Side-chain chemistry in a nanobody against a WYL domain-containing protein

The site on this WYL domain-containing protein from Pseudomonadota poses a mixed chemical problem. Its strands and loops set hydrophobic side chains beside charges of both signs, so a binder must cover nonpolar surface while leaving polar groups with partners or access to water.

Target sequence: MPSALIDRAIRETRPLRFVYHGSLRVVEPQCHGRGHRGTELLRGRQVNGGEPSERLFDVGQMSDLALLDGRFEGPGRNYRRNDSAMAEVFCQL

Starting nanobody sequence: QVQLQESGGGLVQPGGSLRLSCAASGGTLSYGIWSWVRQAPGEGREWVSSIGEGDGETFYADSVKGRFTIARDNVKNTLYLLMDSLKSDDTAVYYCAKSEYTRSGRFQIHWGQGTQVTVSS

Folding the sequences together gives this model.
């Protein structure tokens, strides 16, 4: 089931925080959808770590998902609509 | 502009305790997350713990759950890390970080200089 919170974060350009693979992530969401293997995925720019980087997250492996206050400026330079990782796009920037 | 100053590191025996502090000064936004991040010799940075500035919710890496406690004092603008039951694997430089979004929507991380924690018998 796609998360309405992720779609809201995309529409409002608000960052998400969640725990993923043992660490807290702050992510600027870009594209939420279903991957080609049927997995619910989020493409986003993780900003809380060394260098910010584009990542693909399995939504089912997230915990403690919440919206943060504030707004991010927009998608990074590498963003492209209709992310090729997605068989179906639910929401995107 | 935010400046961060850590203190409280040192040499301690296995099983011992330390309390780290991170004093913040300068302009502060309400949207931040405070974090402790550590770096062992020859290793990359490892996230340890965070506390949300707005909601006060705390988060811990699995490696420190039940042993470390993060807390903040908003009056003193100070972040703490209480470390109990220390192990040799906890030896690292511990950095305080404060992250926030600017009005223009840019993410910024402000880092302290680090404080050395050494757990050795």
């Amino acid at each position: 089931m796609p998360s309405a919170l992720i779609d809201r974060a995309i529409r409002e350009t608000r960052p998400l925080r969640f725990v993923y693979h043992g660490s807290l992530r702050v992510v600027e969401p870009q594209c939420h959808g279903r991957g080609h293997r049927g997995t619910e995925l989020l493409r986003g720019r993780q900003v809380n770590g060394g260098e910010p980087s584009e990542r693909l997250f399995d939504v089912g492996q997230m915990s403690d998902l919440a919206l943060l206050d504030g707004r991010f400026e927009g998608p990074g330079r590498n963003y492209r609509r209709n992310d090729s990782a997605m068989a179906e796009v639910f929401c995107q920037l | 502009q935010v400046q961060l100053q850590e203190s409280g590191g040192g040499l301690v025996q296995p099983g011992g305790s330390l309390r780290l502090s991170c004093a913040a000064s300068g302009g502060t936004l309400s949207y931040g997350i405070w974090s402790w991040v550590r770096q062992a010799p020859g290793e990359g940075r490892e996230w340890v713990s965070s506390i949300g500035e707005g909601d006060g919710e705390t988060f811990y890496a699995d490696s420190v759950k039940g042993r470390f406690t993060i807390a903040r004092d908003n009056v003193k603008n100070t972040l703490y890390l209480l470390m109990d039951s220390l192990k040799s694997d906890d030896t690292a430089v511990y950095y305080c970080a404060k992250s926030e979004y600017t009005r223009s929507g840019r993410f910024q991380i402000h880092w302290g200089q680090g404080t050395q924690v050494t757990v050795s018998s």

Residues are numbered sequentially along each chain, without an antibody numbering scheme. All structures and outcomes here are computed predictions rather than measurements.

In the starting model, the binder's Ile33, Trp47 and Phe59 gather around target Leu24, while its Asp55 and Glu57 form salt bridges with target Arg17. The binder's CDR3 loop adds contacts through Tyr101, Gly105 and Phe107. Each trial modifies the best design so far, and its substitutions are carried forward only if they improve on that design.

1. Following S104G, the complex with the target is predicted to be about equally stable. Ser104 in the binder's CDR3 only grazes target Glu73, and glycine does the same, so the hydroxyl appears to contribute little. Binder Ile33 gains a contact with target Arg17 without evident benefit, and the starting design stays.

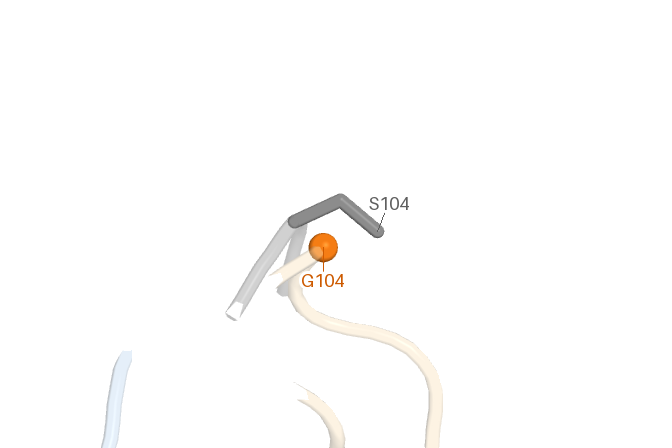
S104G, with the old side chain gray and the new one orange; target residues, blue in the close-ups, are too distant to appear here. These views use one predicted model apiece and draw its polar contacts as dashes; some don't hold up in repeat predictions, and the text doesn't count them.

2. Together, I33W and Y101V sharply lower predicted affinity. Binder Ile33 originally rests against target Leu24 and Leu68, while binder Tyr101 lies against target Pro15, Glu28 and Phe72 and forms a hydrogen bond with Glu28. The variant cannot be placed reliably on the target, and this trial cannot assign the loss to either substitution.

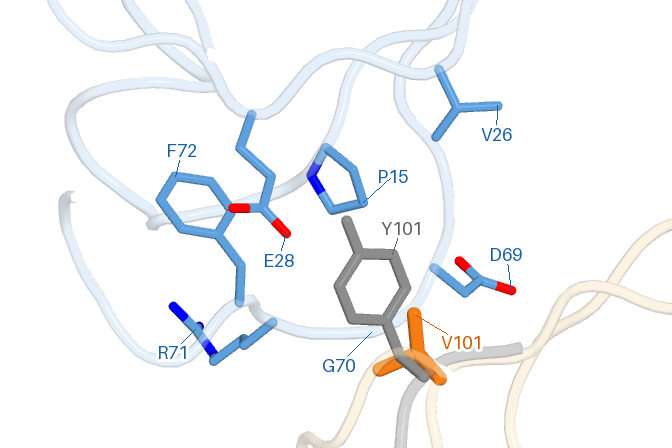
Y101V, with the variant laid onto the earlier design's pose near target Pro15, Glu28 and Phe72.

3. The predicted effect of R106S is unfavorable for binding. Arg106 in the binder's CDR3 makes only marginal contact with target Glu73, yet the serine variant has no dependable binding mode. So light a contact hardly explains the loss, although longer-range attraction between the opposite charges may matter.

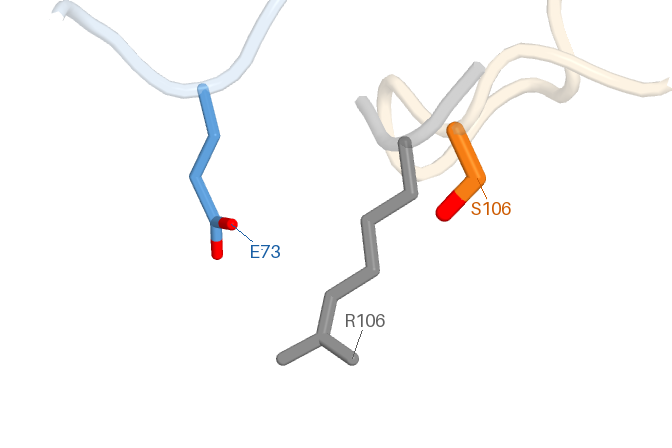
R106S beside target Glu73.

4. Following S104N, the modelled complex is about as stable as before. Asparagine, like serine, just brushes target Glu73. New contacts from binder Ile33 to target Arg17 and from binder Tyr101 to target Arg71 bring no clear gain. Position 104 seems tolerant of small or polar residues, and serine stays.

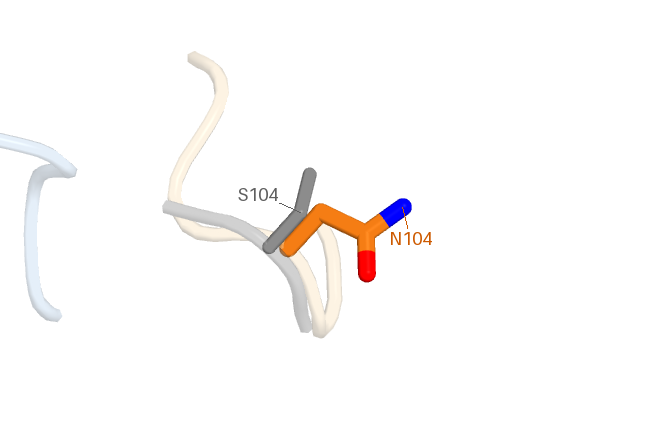
S104N, with no target residue near enough to be drawn.

5. R106N greatly lowers this binder's predicted affinity. The arginine's glancing contact with target Glu73 gives way to a complex of uncertain geometry. Asparagine and serine are both shorter than arginine and uncharged, which suggests that polarity alone cannot replace its reach or its charge.

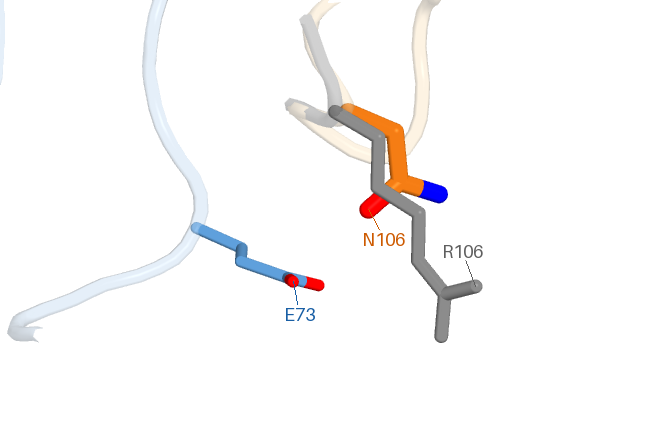
R106N beside target Glu73.

6. The computed effect of Y101K is strongly unfavorable for binding. The substitution removes the tyrosine that meets target Pro15, Glu28 and Phe72, and no reliable arrangement emerges with lysine. Although lysine could in principle pair with Glu28, a charged group may be too costly to strip of water against this partly nonpolar surface.

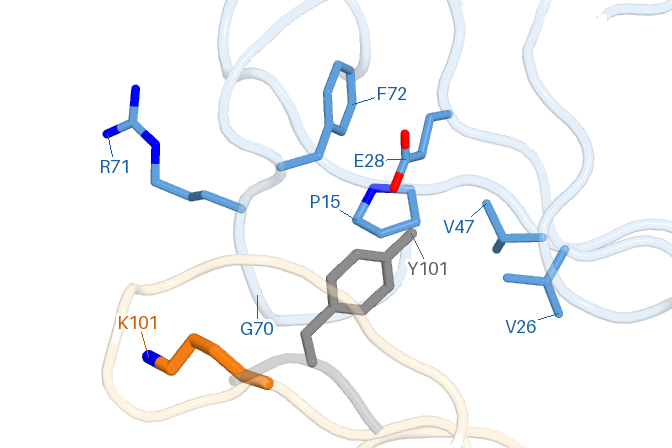
Y101K among target residues including Pro15, Val26, Glu28 and Phe72.

7. Following R106K, predicted stability is essentially unchanged. Lysine settles against target Glu73, which arginine only skims. Set beside the serine and asparagine results, this suggests that binder position 106 needs a long, positively charged side chain, and that either kind will serve. Without an improvement, arginine is retained.

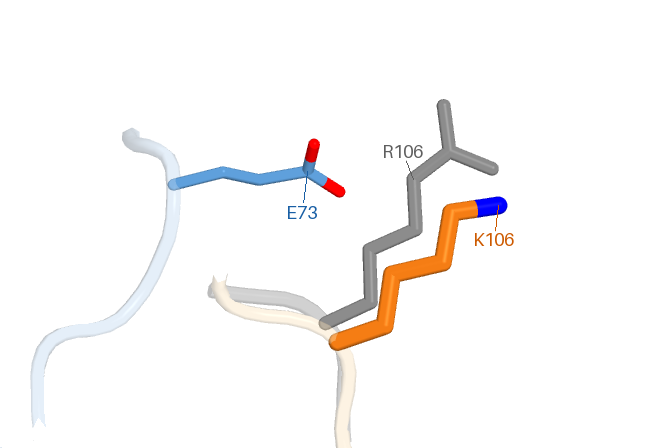
R106K beside target Glu73.

8. F59Y lowers the expected affinity. Phe59 in the binder's CDR2 fits against target Arg17, Val19, Leu24 and Asp64, whereas the tyrosine variant cannot be positioned with confidence. The only chemical difference is a hydroxyl, so the ring probably occupies a spot with little room, or no suitable partner, for that group.

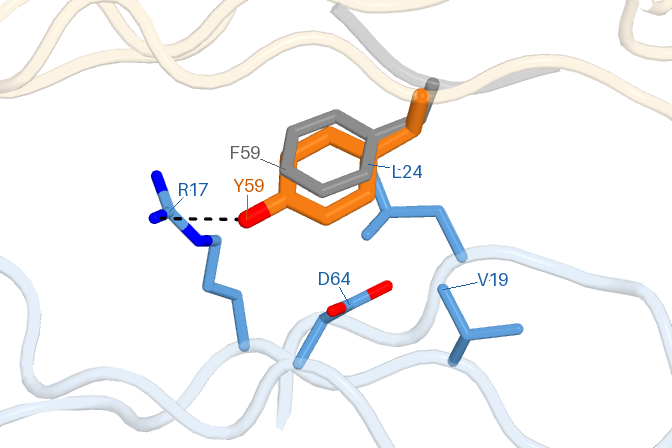
F59Y with target Arg17, Val19, Leu24 and Asp64.

9. The combined effect of I33F and G105Y is predicted to be unfavorable. Beforehand, binder Ile33 touches target Leu24 and Leu68, and binder Gly105 forms a main-chain hydrogen bond with the backbone of target Glu73. Afterward the binding mode is uncertain. Either ring could crowd the interface, and losing glycine could restrict CDR3, but these possibilities cannot be separated.

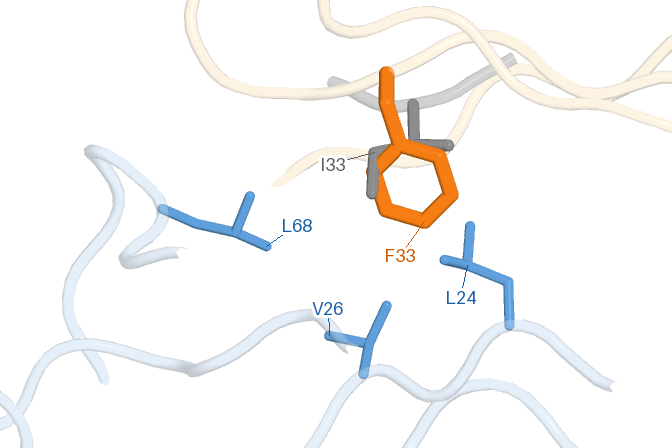
I33F with target Leu24, Val26 and Leu68.

10. Following E53A and E57K, the complex is predicted to be more stable. Binder position 53 has no persistent target contact as either residue. Binder Glu57 pairs with target Arg17 but also lies near the negative charge of target Asp64, whereas Lys57 rests against Asp64 and forms a salt bridge with it. Binder Ile33 also gains contact with target Arg17. Turning repulsion into attraction is a plausible explanation, although neither substitution is tested alone. Both enter the best design so far.

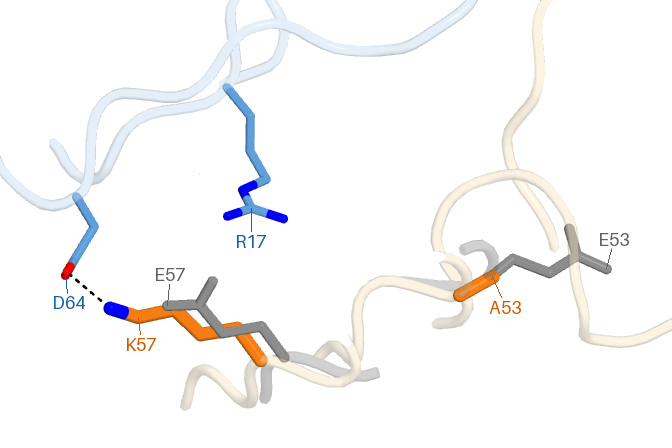
E57K and E53A with target Arg17 and Asp64.

11. I33V reduces this binder's predicted affinity. Ile33, in CDR1, now spans target Arg17 and Leu68, while valine touches target Leu24 instead. Valine is one methylene group smaller and apparently cannot bridge the same space. A new contact between binder Tyr31 and target Gly70 does not compensate, and isoleucine stays.

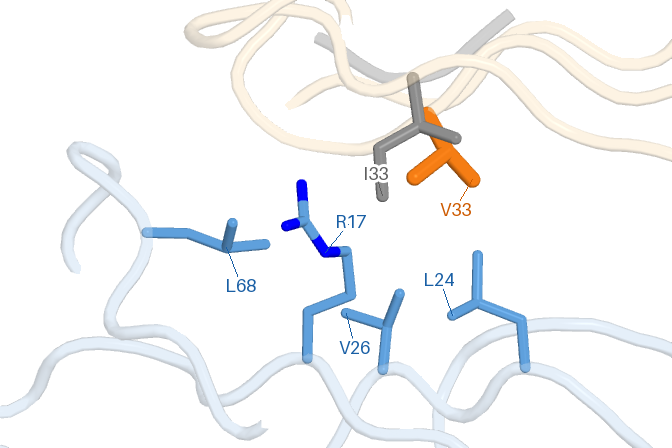
I33V with target Arg17, Leu24, Val26 and Leu68.

12. The modelled effect of Y101D is unfavorable for binding. Aspartate gives up the tyrosine's contacts with target Pro15, Glu28 and Phe72 for a hydrogen bond to the backbone of target Gly70. The binder shifts: its Phe107 leaves target Asn48 and gains Pro15 and the Arg71 backbone, while its Ile33 and Lys57 lose packing against target Arg17 and Asp64, respectively. Since lysine also fares poorly, position 101 seems to disfavor either charge.

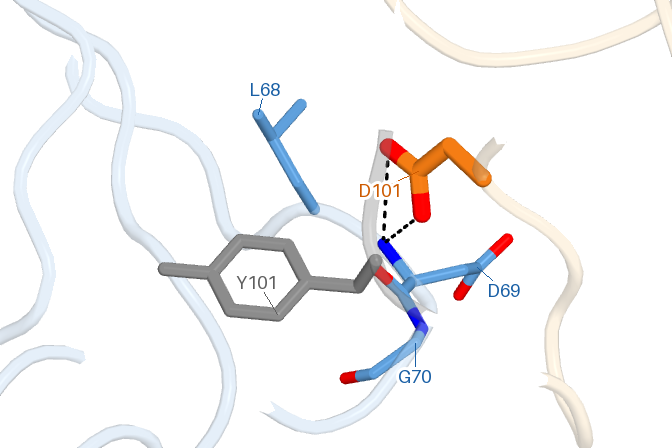
Y101D, with the old binder laid onto the new pose near target Leu68, Asp69 and Gly70.

13. Following T58R, the computed stability is about the same. Although it lies between two interface residues in CDR2, binder position 58 makes no lasting target contact as threonine or arginine. The added charge presumably finds no partner, and it is not carried forward.

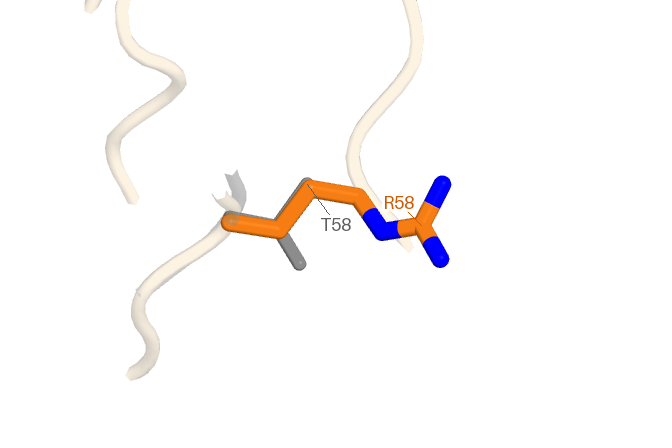
T58R, with no target residue near enough to be drawn.

14. Y101V on its own raises predicted affinity. Valine lies against target Asp69 and Gly70, giving up the tyrosine's packing and its hydrogen bond to target Glu28, and the binder shifts. Its Gly105 gains a backbone hydrogen bond with target Arg71, and its Arg106 forms a salt bridge with target Glu73. Packing is lost between binder Phe107 and target Val47 and Asn48, and between binder Lys57 and target Asp64. A compact, uncharged side chain may let CDR3 settle along the target loop. Val101 joins the best design so far. The result casts suspicion on I33W in trial 2, though the backgrounds differ.

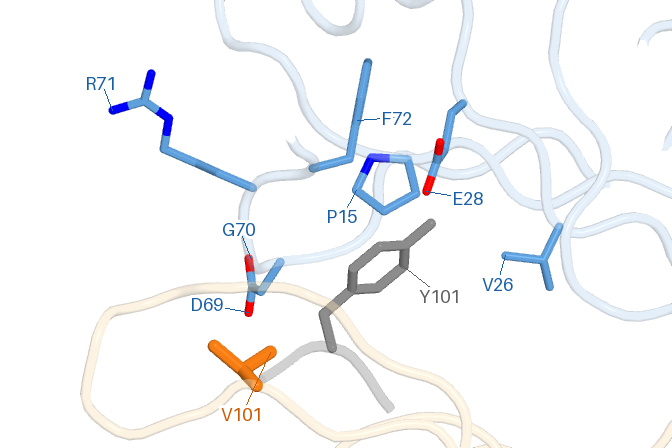
Y101V with target residues including Pro15, Glu28, Asp69, Gly70 and Phe72.

15. The joint effect of F59L and F107Y is predicted to be strongly unfavorable. Binder Leu59 loses target Val19 and only grazes Arg17, Leu24 and Asp64. Binder Tyr107 preserves the phenylalanine's contacts with target Pro15, Val26, Leu68 and Gly70, and its backbone hydrogen bond to Arg71. Elsewhere, binder Lys57 approaches the like charge of target Arg17, and binder Trp111 loses target Gly49. The contacts point toward poorer packing at position 59, but a cost from the new hydroxyl cannot be excluded.

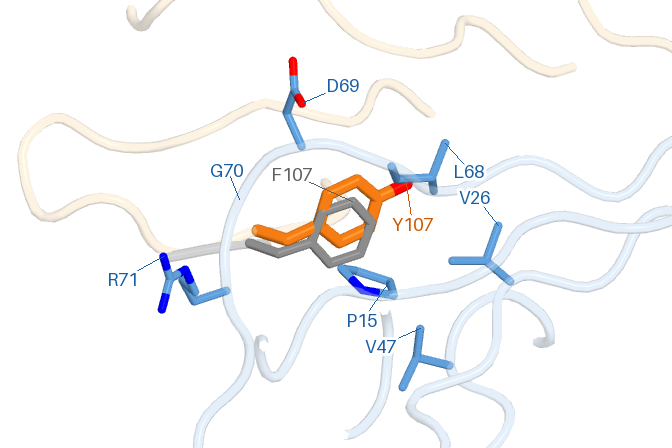
F107Y with target residues including Pro15, Val26, Leu68, Gly70 and Arg71.

16. Following G52D, the modelled complex is more stable. Gly52 in the binder's CDR2 has no regular contact with the target, whereas aspartate forms a salt bridge with target Arg17, joining binder Asp55. An arginine's broad guanidinium group can engage more than one carboxylate. That attraction appears to outweigh the new proximity of binder Lys57 to the same positive charge, and Asp52 is carried forward.

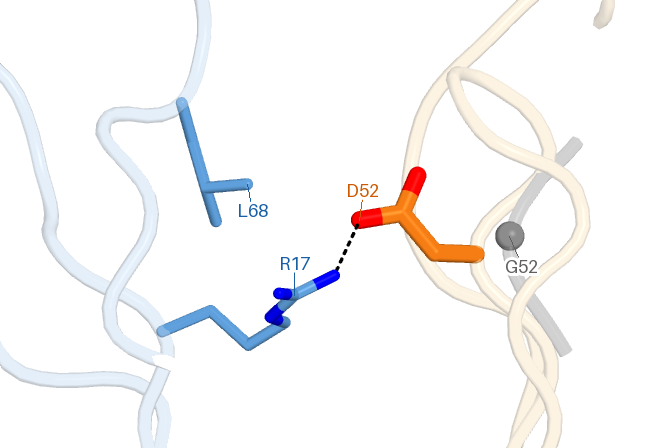
G52D with target Arg17 and Leu68.

17. Together, E100Y and V101Y leave predicted affinity about unchanged. Binder position 100 has no sustained target contact before or after. Tyr101 recovers its contacts with target Pro15, Glu28 and Phe72, and binder Phe107 returns to target Val47 and Asn48 while leaving Pro15. Binder Gly105 loses its bond to target Arg71, and binder Ile33 parts from target Arg17. Gains and losses seem to balance, and neither substitution is kept.

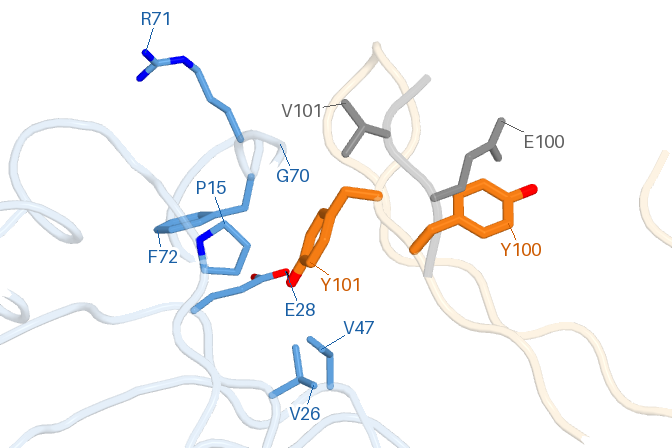
V101Y and E100Y with target residues including Pro15, Glu28, Val47 and Phe72.

18. The predicted effect of S50W is highly unfavorable for binding. Ser50 in the binder's CDR2 scarcely reaches target Leu24, while tryptophan presses against both Leu24 and Arg17. Its neighbors adjust: binder Phe59 loses target Arg17, and binder Trp47 exchanges target Ser23 for Asn48. The large ring probably disrupts existing packing, even though binder Lys57 moves away from target Arg17 and against Asp64. Serine stays.

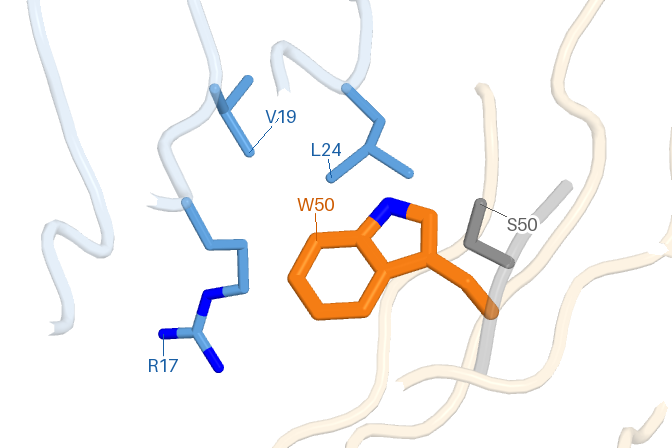
S50W with target Arg17, Val19 and Leu24.

19. Following D52S and F107K, the complex is predicted to be much less stable. One substitution removes a salt bridge to target Arg17, and the other puts a charge where a ring covers target Pro15, Val26, Leu68 and Gly70. No trustworthy binding mode remains. Both changes are plausibly harmful, but their shares are unknown, and neither is kept.

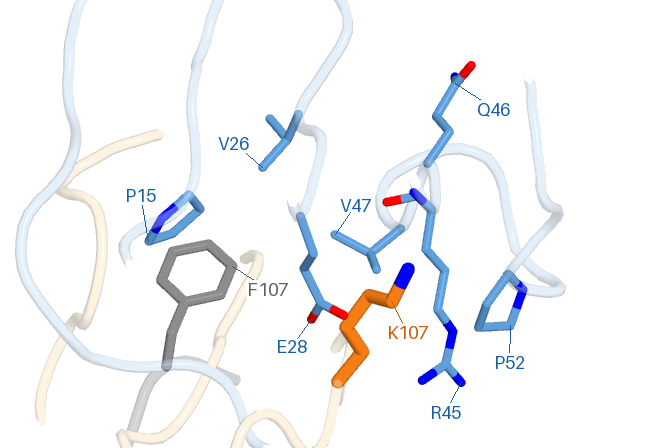
F107K, with the variant laid onto the earlier design's pose near target Pro15, Val26, Glu28 and Val47.

The best design overall comes from trial 16 and carries G52D, E53A, E57K and Y101V. It ranks far above the start in predicted binding, and its interface is modelled with confidence.

Final nanobody sequence: QVQLQESGGGLVQPGGSLRLSCAASGGTLSYGIWSWVRQAPGEGREWVSSIDAGDGKTFYADSVKGRFTIARDNVKNTLYLLMDSLKSDDTAVYYCAKSEVTRSGRFQIHWGQGTQVTVSS

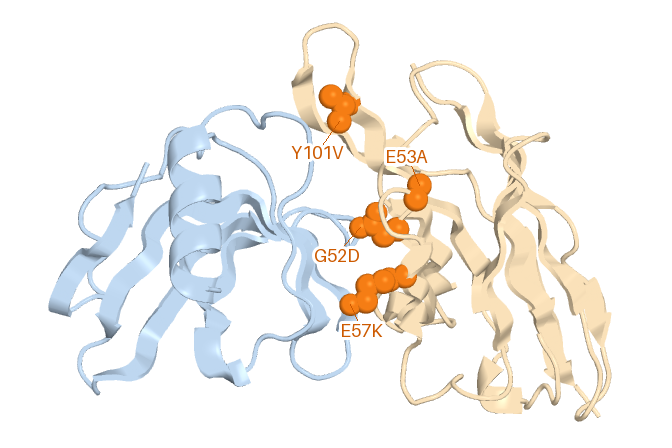
The whole final complex, with the target pale blue, the binder pale orange and the side chains that differ from the start shown as orange spheres.

Against this target, the predictions favor hydrophobic packing bordered by matched charges. Binder Phe59 covers target Val19 and Leu24, with binder Trp47 and Ile33 extending the contact to target Ser23 and Leu68. Binder Phe107 covers target Pro15, Val26 and Leu68, while binder Ile109 and Trp111 meet the target loop from Val47 to Gly50. The favored charges are acidic side chains at binder positions 52 and 55 for target Arg17, lysine at 57 for target Asp64, and a long positive side chain at 106 for target Glu73. Valine at binder position 101 suits an arrangement in which the binder's Gly105 and Phe107 form backbone hydrogen bonds with target Arg71.

The predictions disfavor a charge at binder position 101, a short neutral residue at 106, a hydroxyl on the ring at 59, a shortened side chain at 33 and a bulky one at 50. Binder positions 58 and 104, which have little or no contact with the target, tolerate the substitutions tried but offer no predicted gain.